User: What is the target, and where is its site?
Target: MTLDLSAAKRLALEYLAEQQAQPGGVPCAIVDSRVVEDNEGWYFAYQSVEFLTTGDINASLVGNWPVFVSRDGLRVGPRRPDKLR
Starting antibody Fv: VH: EVQLVESGGGLVQPGGSLRLSCVASGLTLSNSSMSWVRQAPGKGLEWVSAIYGKNGRTYYSDSVKGRFTISRDSSMNTLYLQMDSLRVEDTAVYFCARIGILLKGTSPLLDIFLDYWGQGTLVTVSS VL: QSVVTQPPSVSAAPGQKVTISCSGGSFITDDYGVSWYQQLPGTAPKLLIYDNKKRPSGIPDRFSGSKSGTSATLDITGLQTGDEADYYCGTEDEDEASYVFGGGTKLTVL

Predicted starting complex, target first:
Amino acid sequence: MTLDLSAAKRLALEYLAEQQAQPGGVPCAIVDSRVVEDNEGWYFAYQSVEFLTTGDINASLVGNWPVFVSRDGLRVGPRRPDKLR
Amino acid sequence: EVQLVESGGGLVQPGGSLRLSCVASGLTLSNSSMSWVRQAPGKGLEWVSAIYGKNGRTYYSDSVKGRFTISRDSSMNTLYLQMDSLRVEDTAVYFCARIGILLKGTSPLLDIFLDYWGQGTLVTVSS
Amino acid sequence: QSVVTQPPSVSAAPGQKVTISCSGGSFITDDYGVSWYQQLPGTAPKLLIYDNKKRPSGIPDRFSGSKSGTSATLDITGLQTGDEADYYCGTEDEDEASYVFGGGTKLTVL
């Protein structure tokens, strides 16, 4: 059974909400225009809500790997796309 | 004008510890992205560690992970590098640098570059 | 940790042009810009170029950069004896939220 994009995005949002609840966590949103897909699944780029709404570069996240969601939904977590793409 | 001044370098035995300081003026460290970069004598530049933005997320090169800790003290406007379990190969001039961040349109892909550098402090690890 | 390759040295006469290459295979990508740093003898590095071709204020236009594929270049025209320095390229390494430098190129002005 494989997920569609909408279901995969829901899992990515659940992951981000979990990370937001940790000490030092901040509200984040997926940047839909930067979602990447490959044979293994989807990569959901995200950024802090404060940066996306205010433009304050000091509120931006750097080094925040996209949330990867596997096609079967069993693997959810930070992962970078292949550099050679 | 942004100025960065490192201190705390010196001679230390293998297995020892040392804390480097970088005092900033012309910027507020508590919300700035900052890096440590080192250069072994006669060698090239090696990125060591960074602390990013208001949230203060920290990252380390594999060569120092678990041994070095980057931190900052907003009341003193000072960046630190705590170096533990020092090895001879850690011998280098250590620079602090500010990380500039480039917003690329509406993309979440942010570039970084090191736009202001201190003059460095020498750490020598030797018996 | 990473292999970003630069020629170890280049040389040219005053007034000439030199090109310094930076090749990184998997590290030089379309996603991140390449920066160039000048380190004059006995000094700290200084930013020359960021985002492949942008110059910070105060950097003359005889320094220029470009990037194509997995390779980047720094061109220096109208060479002066004061340009004699080590030059490093650098780029973000997204694997570890880290930064990587090339091995450095010593420029000699003959």

Expert: It is an immunity protein 35 domain-containing protein from Betaproteobacteria, possibly a single domain. The site spans Q47 to W65, with V26, S33, R34, R80 and K83 nearby. All structures and outcomes here are computed and would need experimental confirmation.

H: and L: mark the binder's heavy and light chains, each numbered sequentially; unprefixed residues are the target's. The baseline is the best design so far.

User: The start has no reliable pose, so its contacts are unknown. True or false: with H:N55Y in CDR-H2 and H:P108D in CDR-H3, predicted binding falls.

Expert: False; it is far better, and this becomes the baseline. H:Y55 rests against V26 and A59 and hydrogen-bonds to E50, while H:D108 hydrogen-bonds to S33 and meets R34. Tyrosine plausibly suits that mixed greasy and polar patch, though neither change is isolated.

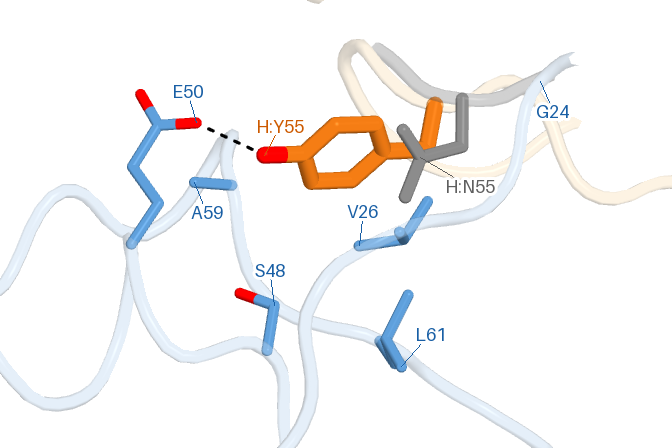
H:N55Y near V26, E50 and A59, with the old side chain gray, the new one orange and target residues blue. These views use one predicted model apiece and draw its polar contacts as dashes; the text goes by what most predictions agree on, which may be fewer bonds.

User: H:Y55 holds that patch, and L:E94 in CDR-L3 salt-bridges R80. Sort H:Y55K with L:E94D: predicted stronger, weaker or unchanged?

Expert: Much weaker, with no dependable pose. Lysine lacks the ring, and the shorter aspartate may struggle to reach R80.

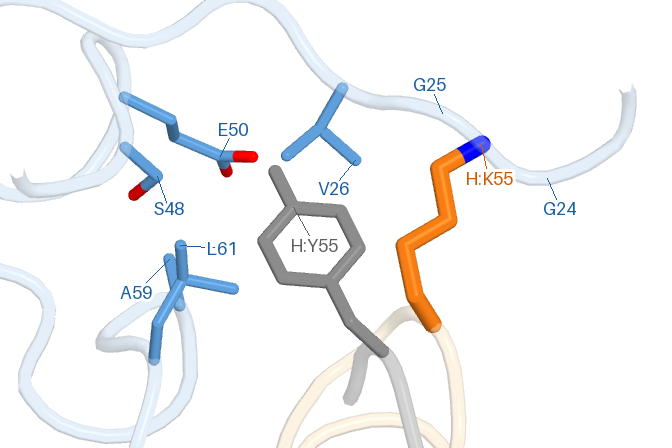
H:Y55K near V26, E50 and A59.

User: H:R57 grazes Y46, L61 and N64; L:T29 makes no lasting contact. Is H:R57N with L:T29N a poorer predicted binder?

Expert: No, about equivalent, so the baseline stays. H:N57 hydrogen-bonds to the V62 backbone, and L:N29 remains uninvolved. Arginine seems dispensable here.

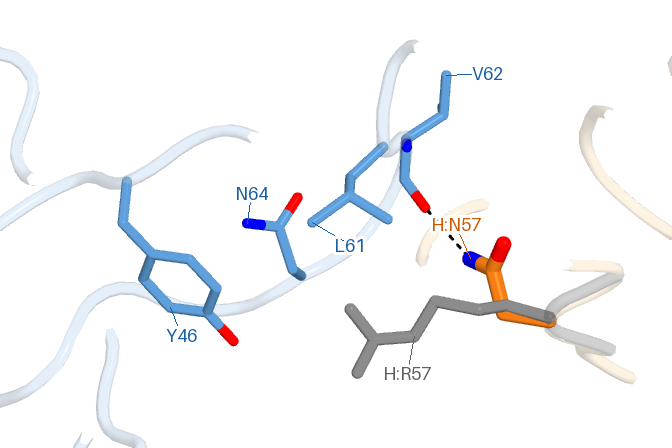
H:R57N near Y46, L61, V62 and N64.

User: H:Y52 lies against V62, and L:A97 against G63. Do H:Y52E and L:A97F compromise modelled binding?

Expert: Yes, severely, and no trustworthy pose remains. A charge beside hydrophobic V62 may be costly, or phenylalanine may crowd G63.

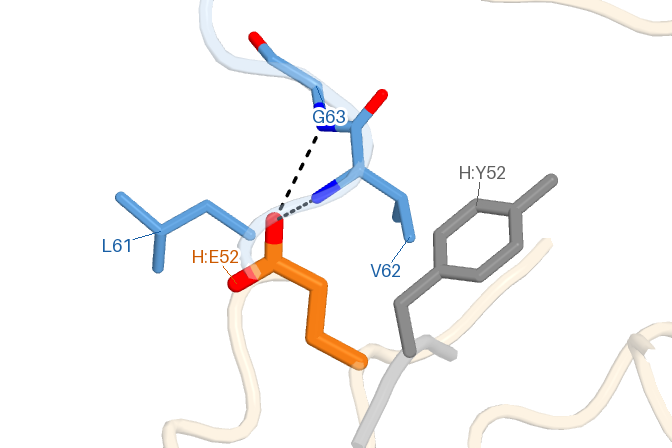
H:Y52E near L61, V62 and G63.

User: H:G53, next to the tyrosine on V62, brushes N58. True or false: H:Y52D with H:G53A would favor predicted binding.

Expert: False; it strongly disfavors it. H:D52 meets L61 and hydrogen-bonds to the V62 backbone, and H:A53 contacts N58. But the pose shifts: H:N31 and H:K54 leave N58, and H:Y59 loses its bond to V62. The new contacts apparently cannot replace that arrangement.

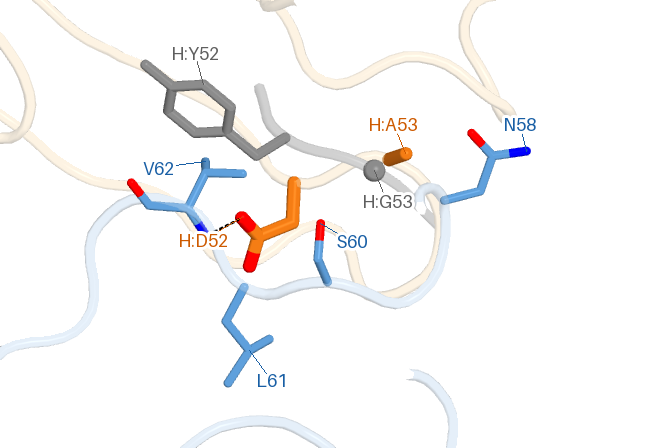
H:Y52D and H:G53A near N58, L61 and V62.

User: H:S107 skims R34; L:T29 and L:S98 have no steady partners. Do H:S107T, L:T29N and L:S98G give better predicted affinity?

Expert: Yes, and all three enter the baseline. H:T107 still only skims R34, and the other two stay uninvolved. Elsewhere, L:D31 gains a salt bridge to K83, so the benefit may be indirect.

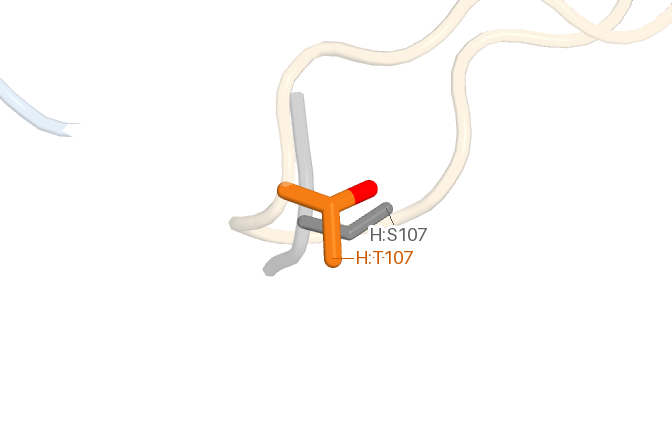
H:S107T, with no target residue close enough to draw.

User: H:Y59 hydrogen-bonds to the V62 backbone and touches G63; L:D95 salt-bridges R80. True or false: with H:Y59W and L:D95Y, modelled binding falls.

Expert: True. H:W59 has no stable contact, L:Y95 merely brushes R80 and its neighbors, and L:E94 also releases R80. Losing the tyrosine hydroxyl and the charge pairing probably explains it.

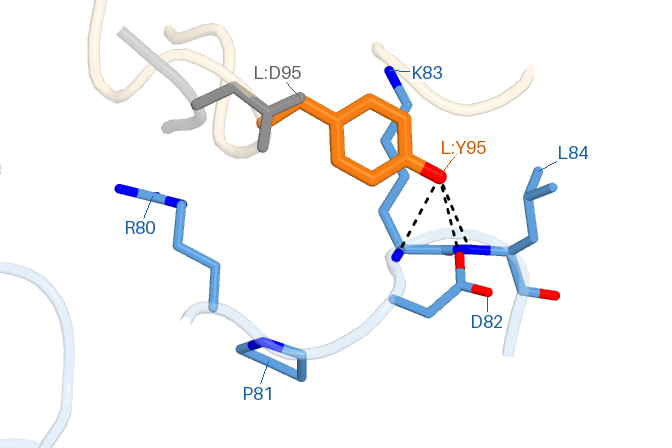
L:D95Y near R80, P81, D82 and L84, with the old binder overlaid on the new pose.

User: H:Y52 covers V62, H:Y55 meets V26, E50 and A59, and H:D108 meets S33 and R34. Sort H:Y52K, H:Y55N and H:D108E together: predicted stronger, weaker or unchanged?

Expert: Far weaker, without a credible pose. Removing both CDR-H2 rings is a likely cause, though the longer acid could also contribute.

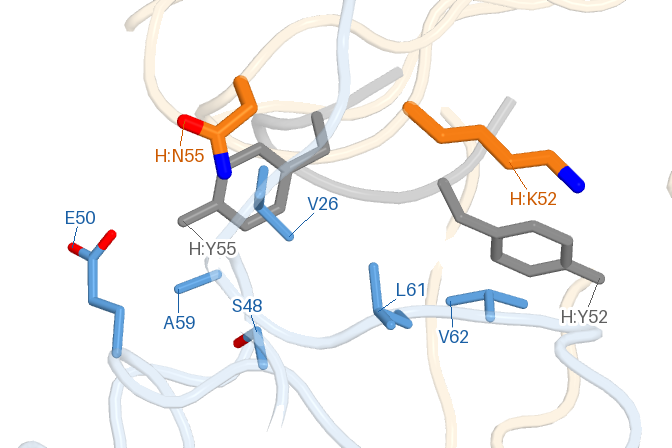
H:Y55N and H:Y52K near V26, E50, A59 and V62.

User: H:G100 has no lasting contact, and L:E92 just reaches V62. Is H:G100H with L:E92F a poorer predicted binder?

Expert: No, a better one, and the new baseline. L:F92 and H:I101 now press against V62, while H:H100 has no steady partner. The L:D31 bridge to K83 goes, and L:A97 loosens from G63. A ring probably suits V62 better than a carboxylate, although histidine may help indirectly.

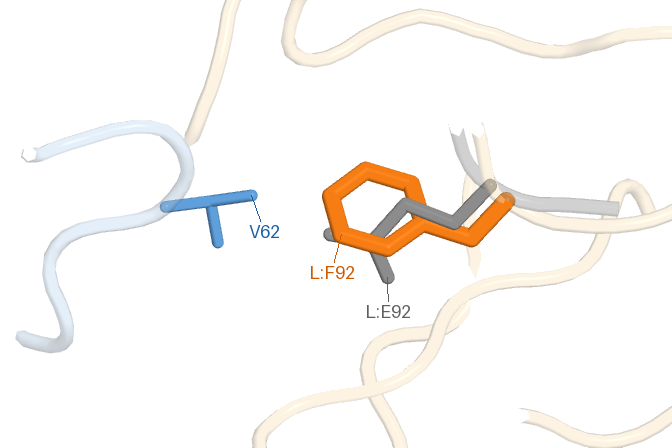
L:E92F beside V62.

User: H:N31 in CDR-H1 touches N58; L:N52 and L:K53 in CDR-L2 are uninvolved. Do H:N31T, L:N52D and L:K53N compromise modelled binding?

Expert: No, they roughly match the baseline, which stays. Threonine, also small and polar, keeps the N58 contact, and the light-chain positions remain unengaged.

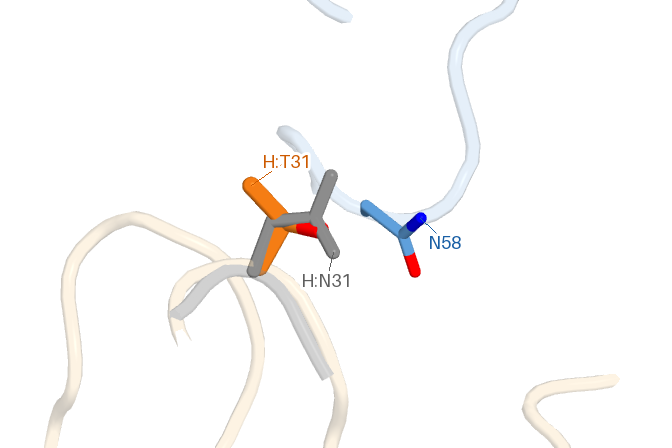
H:N31T beside N58.

User: H:S32 lacks a steady partner, and H:L103 leans on F51. True or false: H:S32A with H:L103Y would favor predicted binding.

Expert: False; it is essentially unaffected. H:A32 grazes N58. H:Y103 keeps F51, adds I57 and hydrogen-bonds to Q47, and H:T106 reaches F51 and L52. However, H:I101 leaves V62, perhaps cancelling the gains.

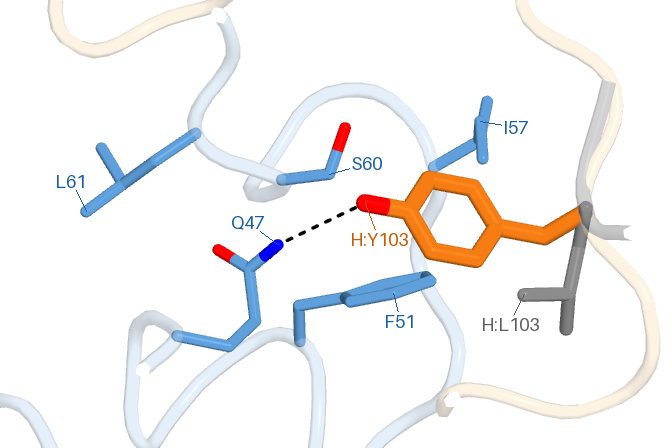
H:L103Y near Q47, F51 and I57.

User: H:R57 now lies against L61, and H:L103 is still on F51. Does H:R57N with H:L103Y give better predicted affinity?

Expert: No, about equal. H:N57 only brushes L61, and H:Y103 again reaches Q47, F51 and I57 as H:I101 leaves V62. It looks like the same trade.

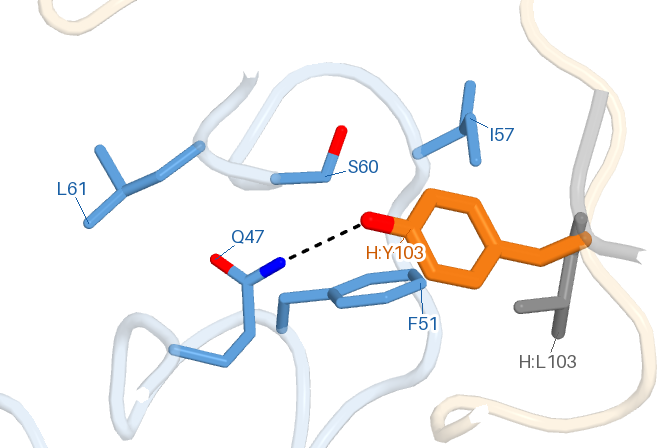
H:L103Y beside Q47, F51 and I57.

User: H:R57 touches L61, H:L110 loosely borders F51, I57, V62 and their neighbors, and L:S26 grazes K83. True or false: with H:R57G, H:L110N and L:S26H, modelled binding falls.

Expert: True. None of the new residues holds a contact, and H:I101 leaves V62, although H:D108 gains a salt bridge to R34. Asparagine may suit the greasy surroundings of H:110 poorly, or glycine may loosen CDR-H2.

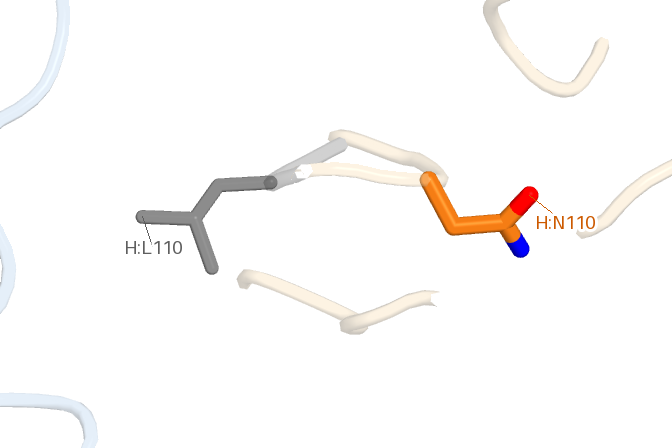
H:L110N, with the old binder overlaid on the new pose and no target residue close enough to draw.

User: H:L103 contacts F51, and L:F92 contacts V62. Sort H:L103F with L:F92S: predicted stronger, weaker or unchanged?

Expert: Weaker. H:F103 keeps F51, but L:S92 loses V62. Since a tyrosine ring is tolerated at H:103, the missing light-chain ring is the likelier cause.

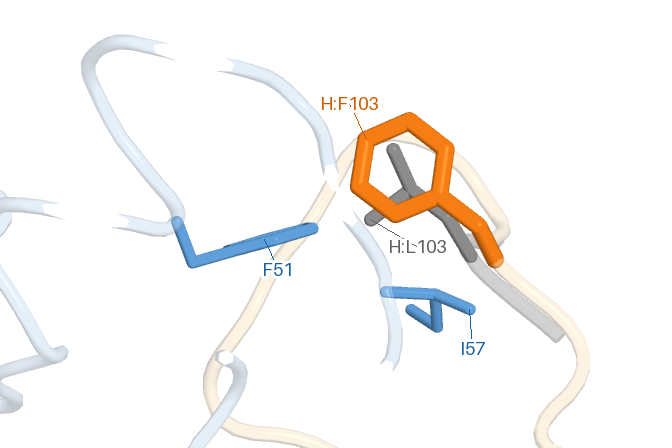
H:L103F near F51 and I57.

User: H:N31, H:R57 and H:L103 touch N58, L61 and F51, respectively. Is the variant combining H:N31T, H:R57N and H:L103Y a poorer predicted binder?

Expert: No, about equivalent, and it is not kept. H:T31 retains N58, H:N57 skims L61, and H:Y103 reaches Q47, F51, I57 and S60. H:I101 again loses V62, so the wider contact may simply be another exchange.

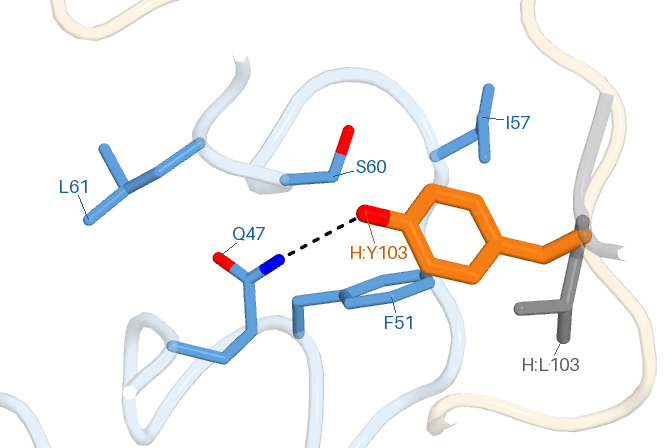
H:L103Y near Q47, F51, I57 and S60.

User: H:L110 loosely borders the patch around F51, and L:A97 grazes G63. Do H:L110F and L:A97K compromise modelled binding?

Expert: Yes. H:F110 settles against F51, I57 and S60, L:K97 meets G63, and salt bridges to R34 and K83 appear. Yet H:Y59 loses its hydrogen bond to the V62 backbone. The added bulk may disturb the fit there.

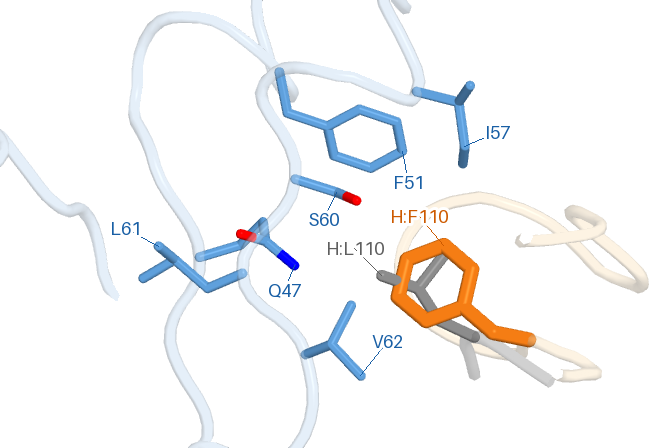
H:L110F near F51, I57, S60 and V62.

User: H:Y52 covers V62; H:Y55 meets V26 and A59 and bonds to E50. True or false: H:Y52I with H:Y55V would favor predicted binding.

Expert: False; it disfavors it. H:I52 keeps V62 and H:V55 touches V26 and L61, but the hydrogen bond to E50 goes. H:K54 loses its packing with E50 and N58, and H:L103 leaves F51. Hydrophobic character alone seems insufficient to replace both tyrosines.

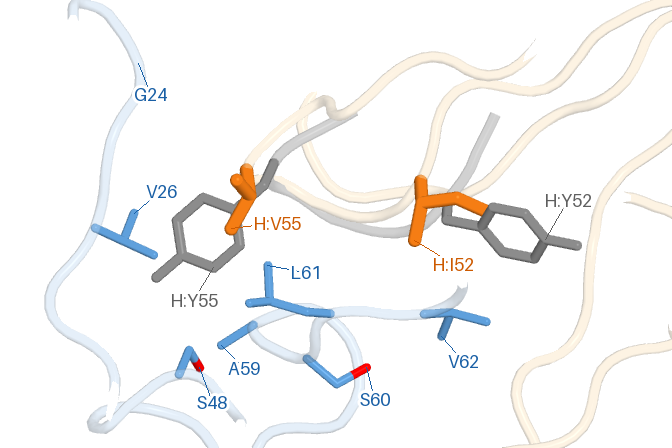
H:Y55V and H:Y52I near V26, A59, L61 and V62.

User: Which design comes out best?

Expert: The one carrying H:N55Y, H:G100H, H:S107T, H:P108D, L:T29N, L:E92F and L:S98G. It has a confidently modelled interface and is predicted to bind far better than the start.
Its sequence: VH: EVQLVESGGGLVQPGGSLRLSCVASGLTLSNSSMSWVRQAPGKGLEWVSAIYGKYGRTYYSDSVKGRFTISRDSSMNTLYLQMDSLRVEDTAVYFCARIHILLKGTTDLLDIFLDYWGQGTLVTVSS VL: QSVVTQPPSVSAAPGQKVTISCSGGSFINDDYGVSWYQQLPGTAPKLLIYDNKKRPSGIPDRFSGSKSGTSATLDITGLQTGDEADYYCGTFDEDEAGYVFGGGTKLTVL

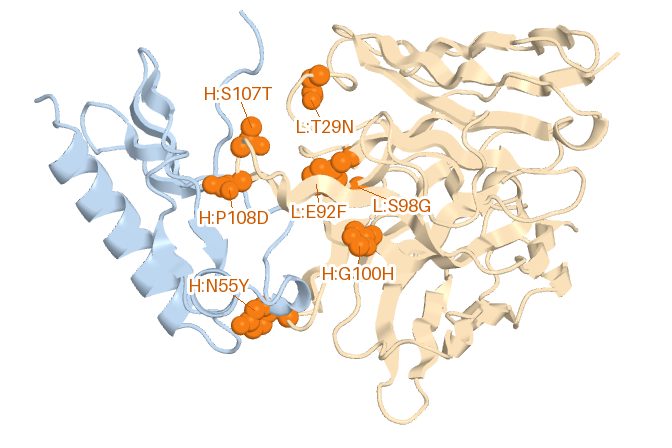
The final complex, with the target pale blue, the binder pale orange and side chains differing from the start as orange spheres.

User: What does this target want from a binder?

Expert: The predictions favor hydrophobic cover for V62 from H:Y52, H:I101 and L:F92, with H:Y59 hydrogen-bonding to its backbone. They favor tyrosine at H:55, its ring against V26 and A59 and its hydroxyl toward E50. Beside it, H:K54 salt-bridges E50 and forms a backbone hydrogen bond with N58. Acidic L:E94 and L:D95 pair with R80, and L:E94 also with K83. At F51, leucine or tyrosine serves at H:103, while H:31 accepts threonine and H:57 asparagine.

The predictions disfavor variants that put a charge at H:52, remove the ring at H:55 or L:92, or disturb the acids facing R80. Variants that enlarge L:A97, or replace H:Y59 or H:L110, also fare worse. Because changes come in groups, these individual assignments are inferences. Extra contacts are no guarantee of better predicted binding, especially when they displace existing ones around V62.